Reshaping an antibody Fv against a HicB family antitoxin

A lone tryptophan sits on a strand of the target, a type II toxin-antitoxin system HicB family antitoxin from Acidobacteriota, in a site that also includes helices and loops. No antibody here was made or assayed, so all structures and binding effects are predictions.

Target: MKNHVFNIVVEEDEHEDGRPAFRAYCPALESMGAATWGDTREEAIKHIGEVLHIIVDELSEEGKEIPPDALISSTRSSAVSVSV

Starting Fv: VH: QVQLQESGPGLVKPSQTLSLSCTVSGGDFDGYRDFLSWIRQYPGKGLEWIGYIDHGGFRKYNPSLKSRITISQHTSENQFSLKLNSVTVADTAVYYCARLKIYSHINMDIDIWGQGTMVTVSS VL: QSVLTQPPSASGSPGQSVTISCTGTSSDIGDDDYVSWYQHHPGKAPKLIISEDDDRPSGVPDRFSGSKSGNTASLTVSGLQAEDEAEYYCSSGKFLRSVVFGGGTKLTVL

Computed backbone of the complex, before any changes:
Amino acid sequence: MKNHVFNIVVEEDEHEDGRPAFRAYCPALESMGAATWGDTREEAIKHIGEVLHIIVDELSEEGKEIPPDALISSTRSSAVSVSV
Amino acid sequence: QVQLQESGPGLVKPSQTLSLSCTVSGGDFDGYRDFLSWIRQYPGKGLEWIGYIDHGGFRKYNPSLKSRITISQHTSENQFSLKLNSVTVADTAVYYCARLKIYSHINMDIDIWGQGTMVTVSS
Amino acid sequence: QSVLTQPPSASGSPGQSVTISCTGTSSDIGDDDYVSWYQHHPGKAPKLIISEDDDRPSGVPDRFSGSKSGNTASLTVSGLQAEDEAEYYCSSGKFLRSVVFGGGTKLTVL
């Protein structure tokens, strides 16, 4: 089992009706669709973790490495761990 | 209300590139929740998903067609396009553009379909 | 070669109920996958009639209902009407994955 710690950004956003929301994304993987949202910060973090899991599976199936700049070598700021 | 309309040639010769447009009217896509997809239906047969693109340019293609497909966004014209290279008679189908909507953070449905355009590949 | 398996045809008389099945593998239509159903009258755009296994979009009559159990989804059309004669497709899709369809079921109203 391998764990990877991703560098993510979580920022405040709004639903179309003005209710608060949170946007979460991994900048290094945005071109692969690494962006999502949640109604709370914790939910957005959970959701981007699930999206990143799919991306990691896709990279593995193609025999490609996770771009190093998507990963964190230290555990500070916003991060999410994905097990493969 | 968002509407989608396909356009392009009805007849294409074998080995040529099929080029289709999809015009979006009546509203905008949500960049995180809505994608433009292409789907086709063979004569008397079922549906086959071709691929999708989001507003940021992220693309996912059907693996069986990936080497021949390009899906593009043309934001200034509120249009999307499909190009399919090296067509054969097997590519004869009704081609639809459609909106894929994310209902949970990863599950998708197609909530809006275009009217479809028939493309025949024949000499 | 559809990924999801549907019967190629189904039929019923007006006022009866018909159920159309859609079966896949656990990777395509398992516990964490959602199934949608499309109604297609030839010459018209397909129409989403069931979302997320059992949800009816606005404007879809309540005589259409969906369910899922195990790796099988079902569409039930009750109170069958002549206008229900169409092709019906199930589908499942995840963001970043392929979208897959059933082979379609031609529903005939007798």
């Amino acid at each position: 089992m391998k764990n990877h710690v991703f560098n993510i950004v979580v920022e405040e956003d709004e639903h179309e009706d003005g209710r608060p929301a949170f946007r979460a994304y991994c900048p290094a993987l945005e071109s692969m669709g690494a962006a999502t949202w949640g109604d709370t910060r914790e939910e957005a973090i959970k959701h981007i973790g699930e999206v990143l899991h799919i991306i990691v599976d896709e990279l593995s199936e193609e025999g490609k490495e996770i771009p190093p700049d998507a990963l964190i070598s230290s555990t500070r700021s916003s991060a999410v761990s994905v097990s493969v | 209300q968002v509407q989608l309309q396909e356009s392009g040639p009805g007849l294409v010769k074998p080995s040529q590139t099929l080029s289709l447009s999809c015009t979006v009217s009546g509203g905008d896509f949500d960049g995180y929740r809505d994608f433009l997809s292409w789907i086709r239906q063979y004569p008397g047969k079922g549906l086959e998903w071709i691929g999708y693109i989001d507003h940021g340019g992220f693309r996912k293609y059907n693996p069986s067609l990936k080497s021949r497909i390009t899906i593009s966004q043309h934001t200034s014209e509120n249009q999307f396009s499909l190009k399919l290279n090296s067509v054969t008679v097997a590519d004869t189908a009704v081609y639809y553009c459609a909106r894929l909507k994310i209902y949970s953070h990863i599950n998708m449905d197609i909530d809006i379909w275009g009217q479809g355009t028939m493309v025949t590949v024949s000499s | 070669q559809s990924v999801l398996t549907q019967p190629p045809s189904a039929s019923g008389s007006p006022g009866q109920s018909v159920t159309i099945s859609c079966t896949g593998t656990s990777s395509d239509i398992g516990d964490d996958d959602y199934v949608s159903w499309y109604q297609h009258h030839p010459g018209k755009a397909p129409k989403l009639i069931i979302s997320e296994d059992d949800d009816r979009p606005s404007g879809v009559p309540d005589r259409f209902s969906g369910s899922k159990s195990g790796n099988t989804a079902s569409l039930t059309v009750s109170g069958l009407q002549a206008e229900d004669e169409a092709e019906y497709y199930c589908s499942s899709g995840k963001f970043l994955r392929s979208v897959v369809f059933g082979g379609g079921t031609k529903l005939t109203v007798l």

Numbering is sequential along each chain. Antibody residues are marked VH or VL, and unmarked residues belong to the target. Each round was compared with the working design, the best one up to that point.

Round 1 tried VL Leu96Phe in CDR-L3, where the leucine lay against Ile54 and Ile55. The variant was predicted to be affinity-lowering. It had no reliable pose, perhaps because a rigid ring fitted this hydrophobic helix face less well than leucine.

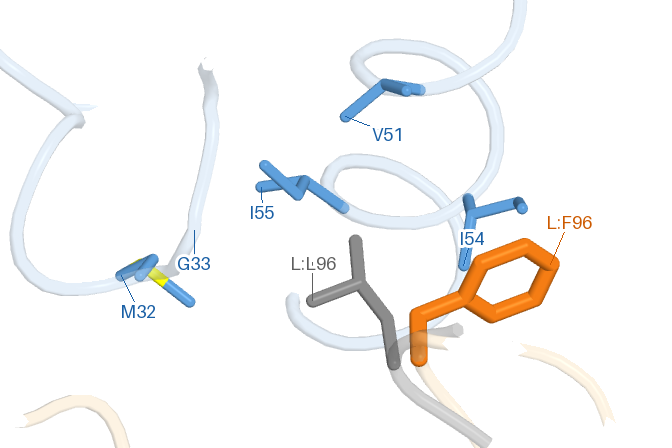
VL Leu96Phe is overlaid on the earlier pose near Ile54 and Ile55, with the old side chain gray, the new one orange and target residues blue. Only one of the repeated predictions is pictured each time, with dashes for its possible hydrogen bonds; the text goes by what most predictions agree on, which may be fewer bonds.

Round 2 made VH Phe58Ser in CDR-H2, replacing a ring that rested on Met32 and Gly33. The computed outcome was about flat for binding, and the phenylalanine stayed. Serine hydrogen-bonded to the Gly33 backbone, which may have offset the lost packing.

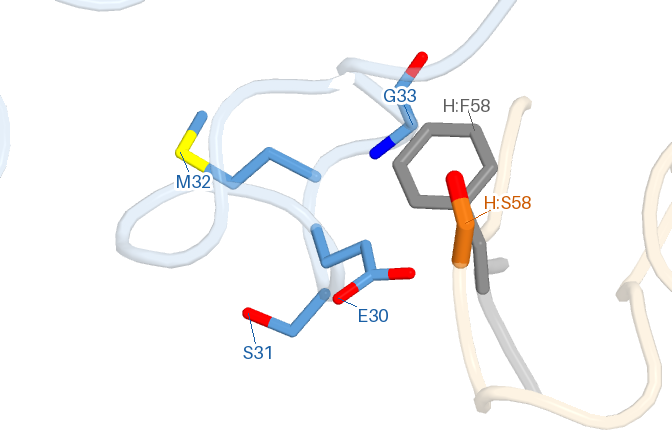
VH Phe58Ser is shown beside Met32 and Gly33.

Round 3 combined VH Tyr32Gln + VH Lys60Phe + VL Phe95Ser + VL Leu96Glu. The original residues, in order, touched Arg23, formed a salt bridge with Glu58, met Gly33 and lay against Ile54 and Ile55. Carrying these mutations, the Fv was expected to be a weaker binder. No dependable pose emerged. A charge facing two isoleucines was one plausible cost among several.

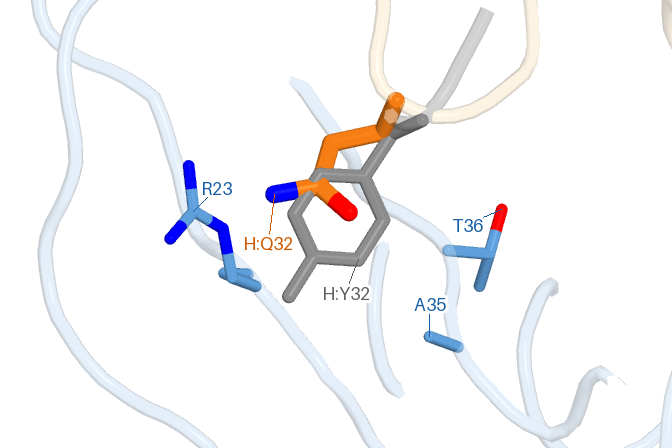
VH Tyr32Gln is overlaid on the earlier pose near Arg23, Ala35 and Thr36.

Round 4 tested VL Arg97Ser, at a CDR-L3 arginine paired with Asp57. As I read the prediction, this was a loss for binding. The pose was uncertain, but a short, neutral serine could hardly have replaced a salt bridge to this acidic helix.

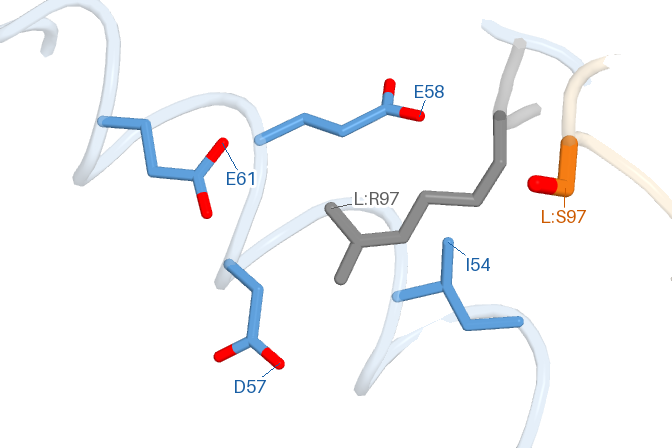
VL Arg97Ser is shown with Ile54, Asp57, Glu58 and Glu61.

Round 5 introduced VH Arg33Leu + VH Lys60Leu + VH Ile106Leu + VL Phe95Ile, at positions contacting Trp37, Glu58, Ile54 and Gly33, respectively. Modelling suggested that the set hindered recognition of the target. Without a trustworthy pose, the removed salt bridge to Glu58 could not be separated from the changes in shape.

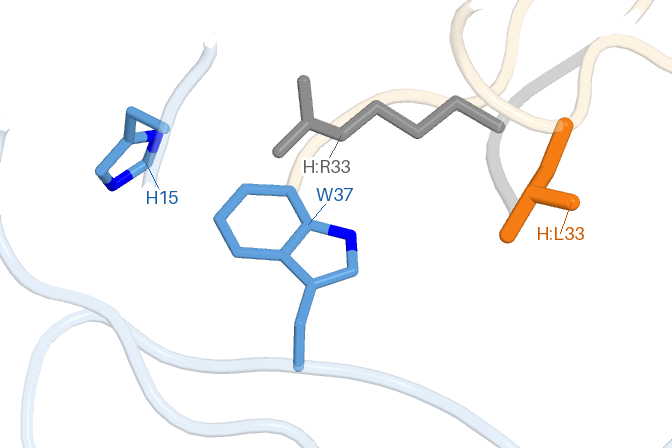
VH Arg33Leu is overlaid on the earlier pose near His15 and Trp37.

Round 6 brought VH Asp30Thr + VH Tyr32Phe + VH Phe58Ile + VH Lys60Asn. The aspartate had grazed Glu16, the tyrosine had touched Arg23, the phenylalanine had covered Met32 and Gly33, and the lysine had paired with Glu58. The variant was predicted to leave the Fv less able to bind, and its placement was unresolved. VH Lys60 had now been replaced in three unfavorable sets, though never alone.

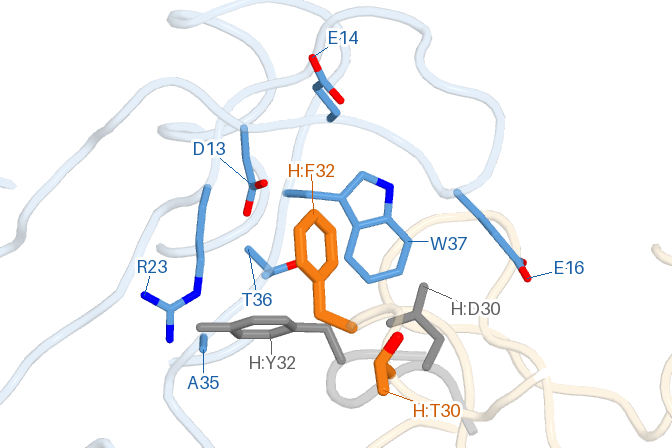
VH Tyr32Phe and VH Asp30Thr are shown with Glu16, Arg23 and Trp37.

Round 7 isolated VL Phe95Ser, removing the ring next to Gly33. The prediction classed it as affinity-lowering, with no reliable pose. Glycine leaves backbone exposed for a broad side chain to cover, and serine was probably too small for that.

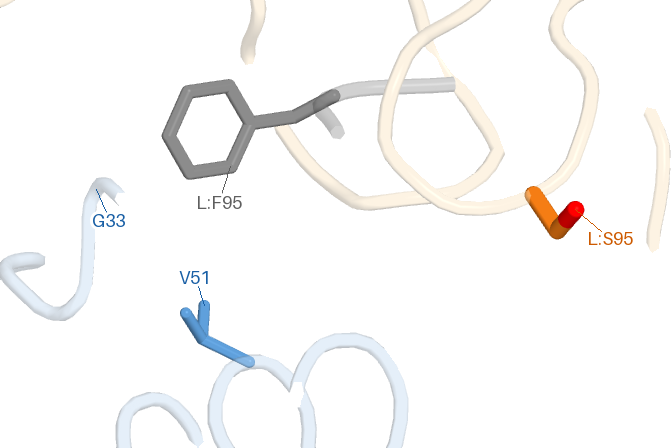
VL Phe95Ser is overlaid on the earlier pose near Gly33 and Val51.

Round 8 tried VH His105Pro in CDR-H3, where the histidine leaned on His47 and hydrogen-bonded to Glu50. The computed outcome was positive for binding, and this became the working design. Proline nestled against His47, Glu50 and Val51. Elsewhere, VH Ser104 reached His47, and salt bridges joined VH Asp30 to Arg19 and VH Arg33 to Asp39, while VH Tyr32 left Arg23 and VL Leu96 left Ile54. The compact ring may have stiffened the loop and reseated the Fv, outweighing the lost hydrogen bond.

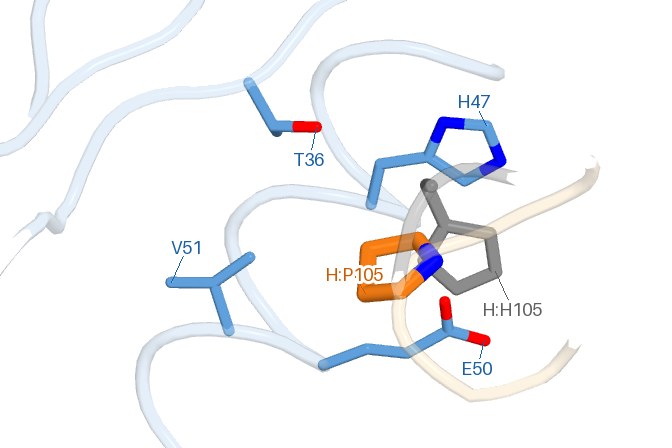
VH His105Pro is shown with His47, Glu50 and Val51.

Round 9 combined VH Phe29Ala + VH Asp30Gln + VH Phe58Met + VL Phe95Tyr. In order, the old residues brushed Glu16, bonded to His15 and Arg19, covered Met32 and Gly33, and now rested on Val51. With these mutations the Fv was expected to bind about as well, and they were not kept. VL Tyr95 preserved the Val51 contact, while VH Ala29 made no lasting contact, VH Gln30 only grazed Glu16 and VH Met58 skimmed Glu30 through Gly33. These thinner contacts did not explain the level result.

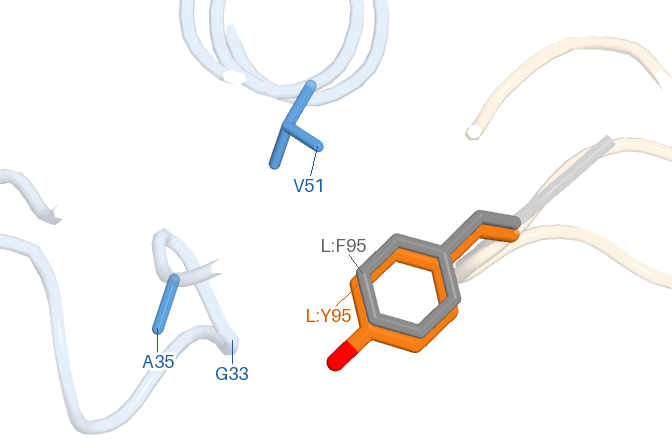
VL Phe95Tyr is shown with Gly33, Ala35 and Val51.

Round 10 made VH Gly56Asn, at a CDR-H2 position with no persistent target contact. I took the prediction as a gain for binding, and the mutation joined the working design. Asparagine made no persistent contact either, so any benefit was presumably indirect, perhaps through loop shape.

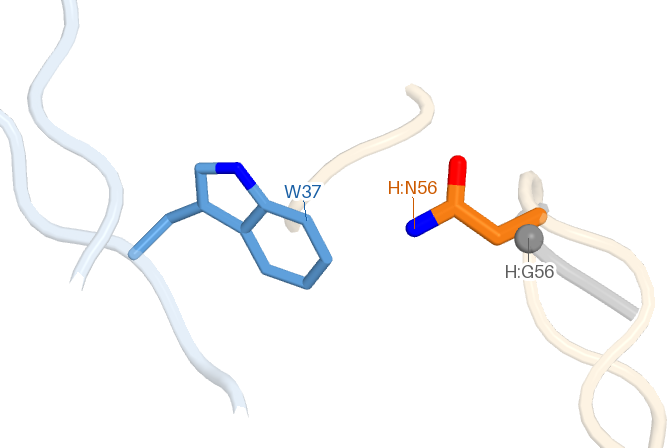
VH Gly56Asn is shown with Trp37.

Round 11 tested VH Asp30Arg + VH Gly31Pro + VH Tyr32Lys + VH Ser104Thr. The aspartate bonded to His15 and Arg19, the glycine brushed Glu16, and the serine touched His47. The tyrosine now hydrogen-bonded to Asp13 and lay against Asp13, Glu14, His15 and Trp37. Modelling suggested that the set greatly hindered recognition, and it yielded no credible pose. Placing a positive charge near Arg19, constraining the backbone and removing the ring could each have contributed.

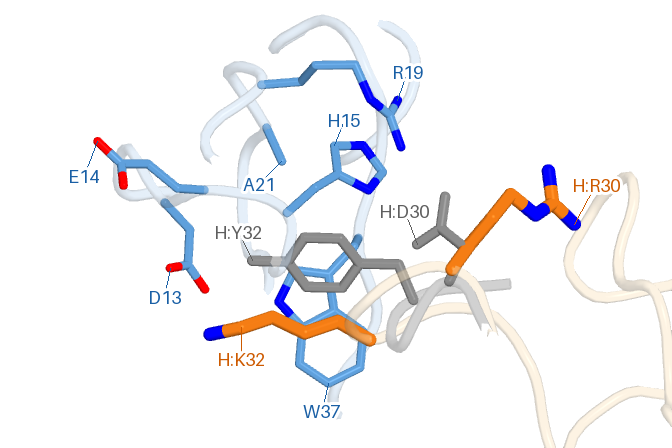
VH Tyr32Lys and VH Asp30Arg are overlaid on the earlier pose near Asp13, His15, Arg19 and Trp37.

Round 12 tried VH Ile106Arg, where the isoleucine now rested against Glu50. This variant was predicted to leave the Fv far less able to bind, and its pose was uncertain. Despite the nearby acid, the position apparently suited compact hydrophobic packing better than a long, charged side chain.

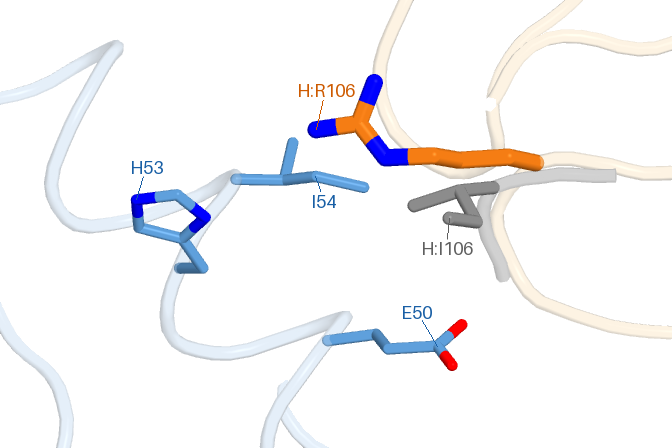
VH Ile106Arg is shown with Glu50, His53 and Ile54.

Round 13 introduced VH Asp30Asn + VH Tyr103Phe + VH Pro105Ile + VL Leu96Val. The aspartate engaged His15 and Arg19, the tyrosine grazed His47, the proline fitted against His47, Glu50 and Val51, and the leucine met Gly33 and Ile55. The variant was predicted to be strongly affinity-lowering, with no dependable pose. Losing the proline was a reasonable suspect given round 8, but it was not isolated.

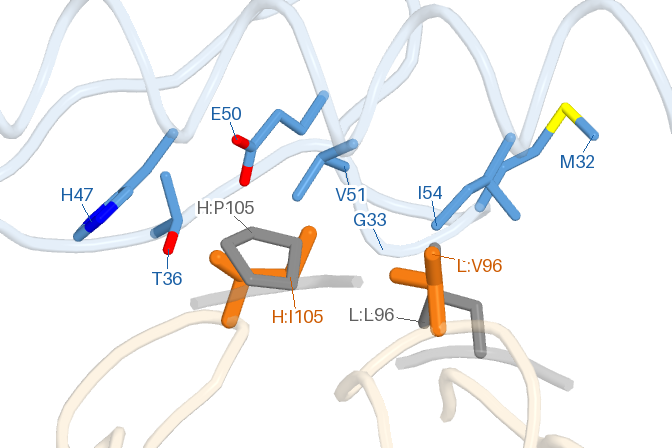
VH Pro105Ile and VL Leu96Val are shown with Gly33, His47, Glu50 and Val51.

Round 14 combined VH Tyr32Phe + VH Arg33Glu + VH His55Asp + VH Ile102Gln. The tyrosine lay along Asp13 through His15 and Trp37, the arginine paired with Asp39, the histidine brushed Glu16, and the isoleucine had no lasting contact. The computed outcome was positive for binding, and all four entered the working design.

VH Phe32 lost the hydrogen bond to Asp13 but packed against Asp13, His15, Ala21 and Trp37, with a backbone hydrogen bond to Trp37. VH Glu33 lay on His15 and Trp37 and formed a salt bridge with Arg19. VH Asp55 made no steady contact, VH Gln102 skimmed Thr36 and Trp37, and VH Asp30 gained packing on His15 and a hydrogen bond to the Glu16 backbone. CDR-H1 seemed to fit the strands better, though no single mutation could be credited. VH Tyr32Phe had also appeared in the unfavorable round 6, so a set's result need not apply to each member.

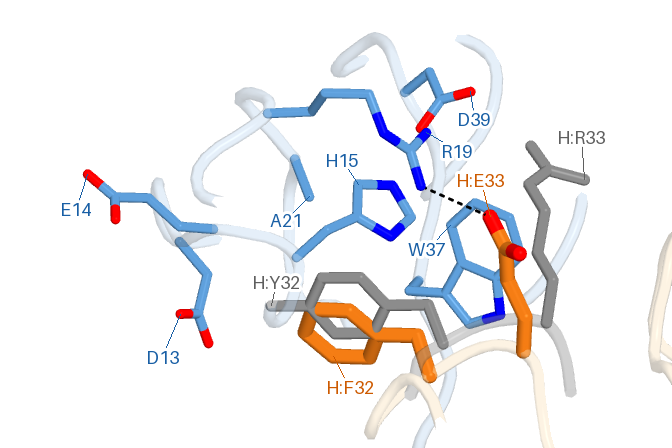
VH Tyr32Phe and VH Arg33Glu are shown with His15, Arg19, Ala21, Trp37 and Asp39.

Round 15 brought VH Gly31Arg + VH Phe32Pro + VH Glu33Asp + VH Ser104Leu. The glycine had grazed Glu16, the phenylalanine and glutamate had shared His15 and Trp37, the glutamate had also paired with Arg19, and the serine had touched His47. Carrying this set, the Fv was expected to be a much weaker binder. No reliable pose formed. Proline lacks both an aromatic ring and a backbone NH, and the shorter aspartate may have missed Arg19.

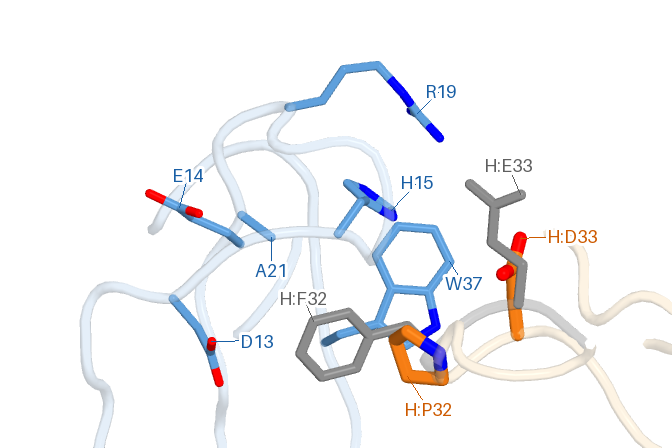
VH Phe32Pro and VH Glu33Asp are overlaid on the earlier pose near His15, Arg19 and Trp37.

Round 16 tested VH Ser104Leu alone, at the serine beside His47. To my eye, the prediction was a large loss for binding. Leucine reached both Trp37 and His47, and VH Phe58 added a contact with Ser31. However, VH Asp30 lost its hold on His15 and the Glu16 backbone, and both it and VH Asp34 came close to the like charge of Glu16. The extra bulk probably shifted the Fv, and might have accounted for much of round 15.

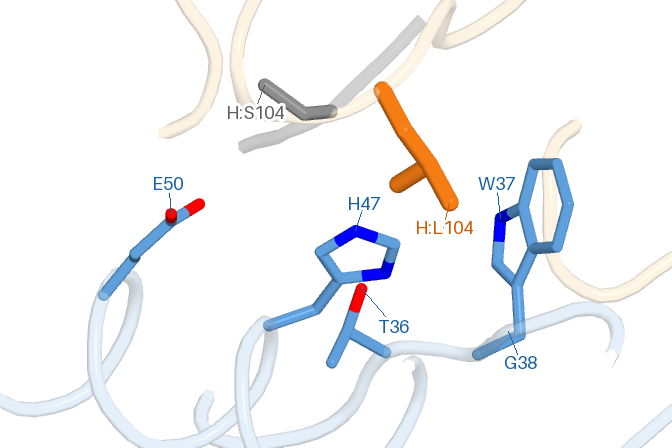
VH Ser104Leu is shown with Trp37, His47 and Glu50.

The best design overall came from round 14 and carried VH Tyr32Phe + VH Arg33Glu + VH His55Asp + VH Gly56Asn + VH Ile102Gln + VH His105Pro. It was predicted to bind far better than the starting Fv, with moderate confidence in the modelled interface.

Final Fv: VH: QVQLQESGPGLVKPSQTLSLSCTVSGGDFDGFEDFLSWIRQYPGKGLEWIGYIDDNGFRKYNPSLKSRITISQHTSENQFSLKLNSVTVADTAVYYCARLKQYSPINMDIDIWGQGTMVTVSS VL: QSVLTQPPSASGSPGQSVTISCTGTSSDIGDDDYVSWYQHHPGKAPKLIISEDDDRPSGVPDRFSGSKSGNTASLTVSGLQAEDEAEYYCSSGKFLRSVVFGGGTKLTVL

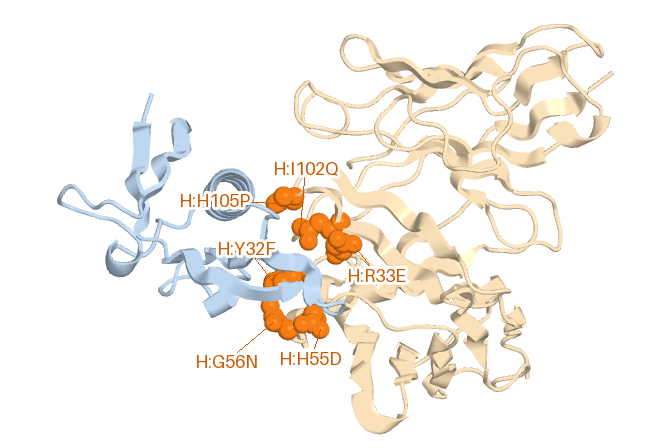
The final complex is shown with the target pale blue, the Fv pale orange and the side chains that differ from the start as orange spheres.

On the target's strands, the predictions favored an aromatic VH Phe32 against His15, Ala21 and Trp37, with VH Glu33 reaching Arg19 and VH Asp30 holding His15. On the helix, they favored a small VH Ser104, a rigid VH Pro105 and a hydrophobic VH Ile106 around His47, Glu50 and Val51. CDR-L3 did best with a ring at VL 95 against Val51, leucine at VL 96 against Gly33 and Ile55, and VL Arg97, which ended up paired with Glu61. VH 58 tolerated change, and asparagine was preferred to glycine at VH 56. The predictions argued against bulk at VH 104 or VL 96, arginine at VH 106 and serine at VL 95 or VL 97. They also suggested keeping acidic side chains from crowding Glu16, which VH Asp28 still approached in the final design.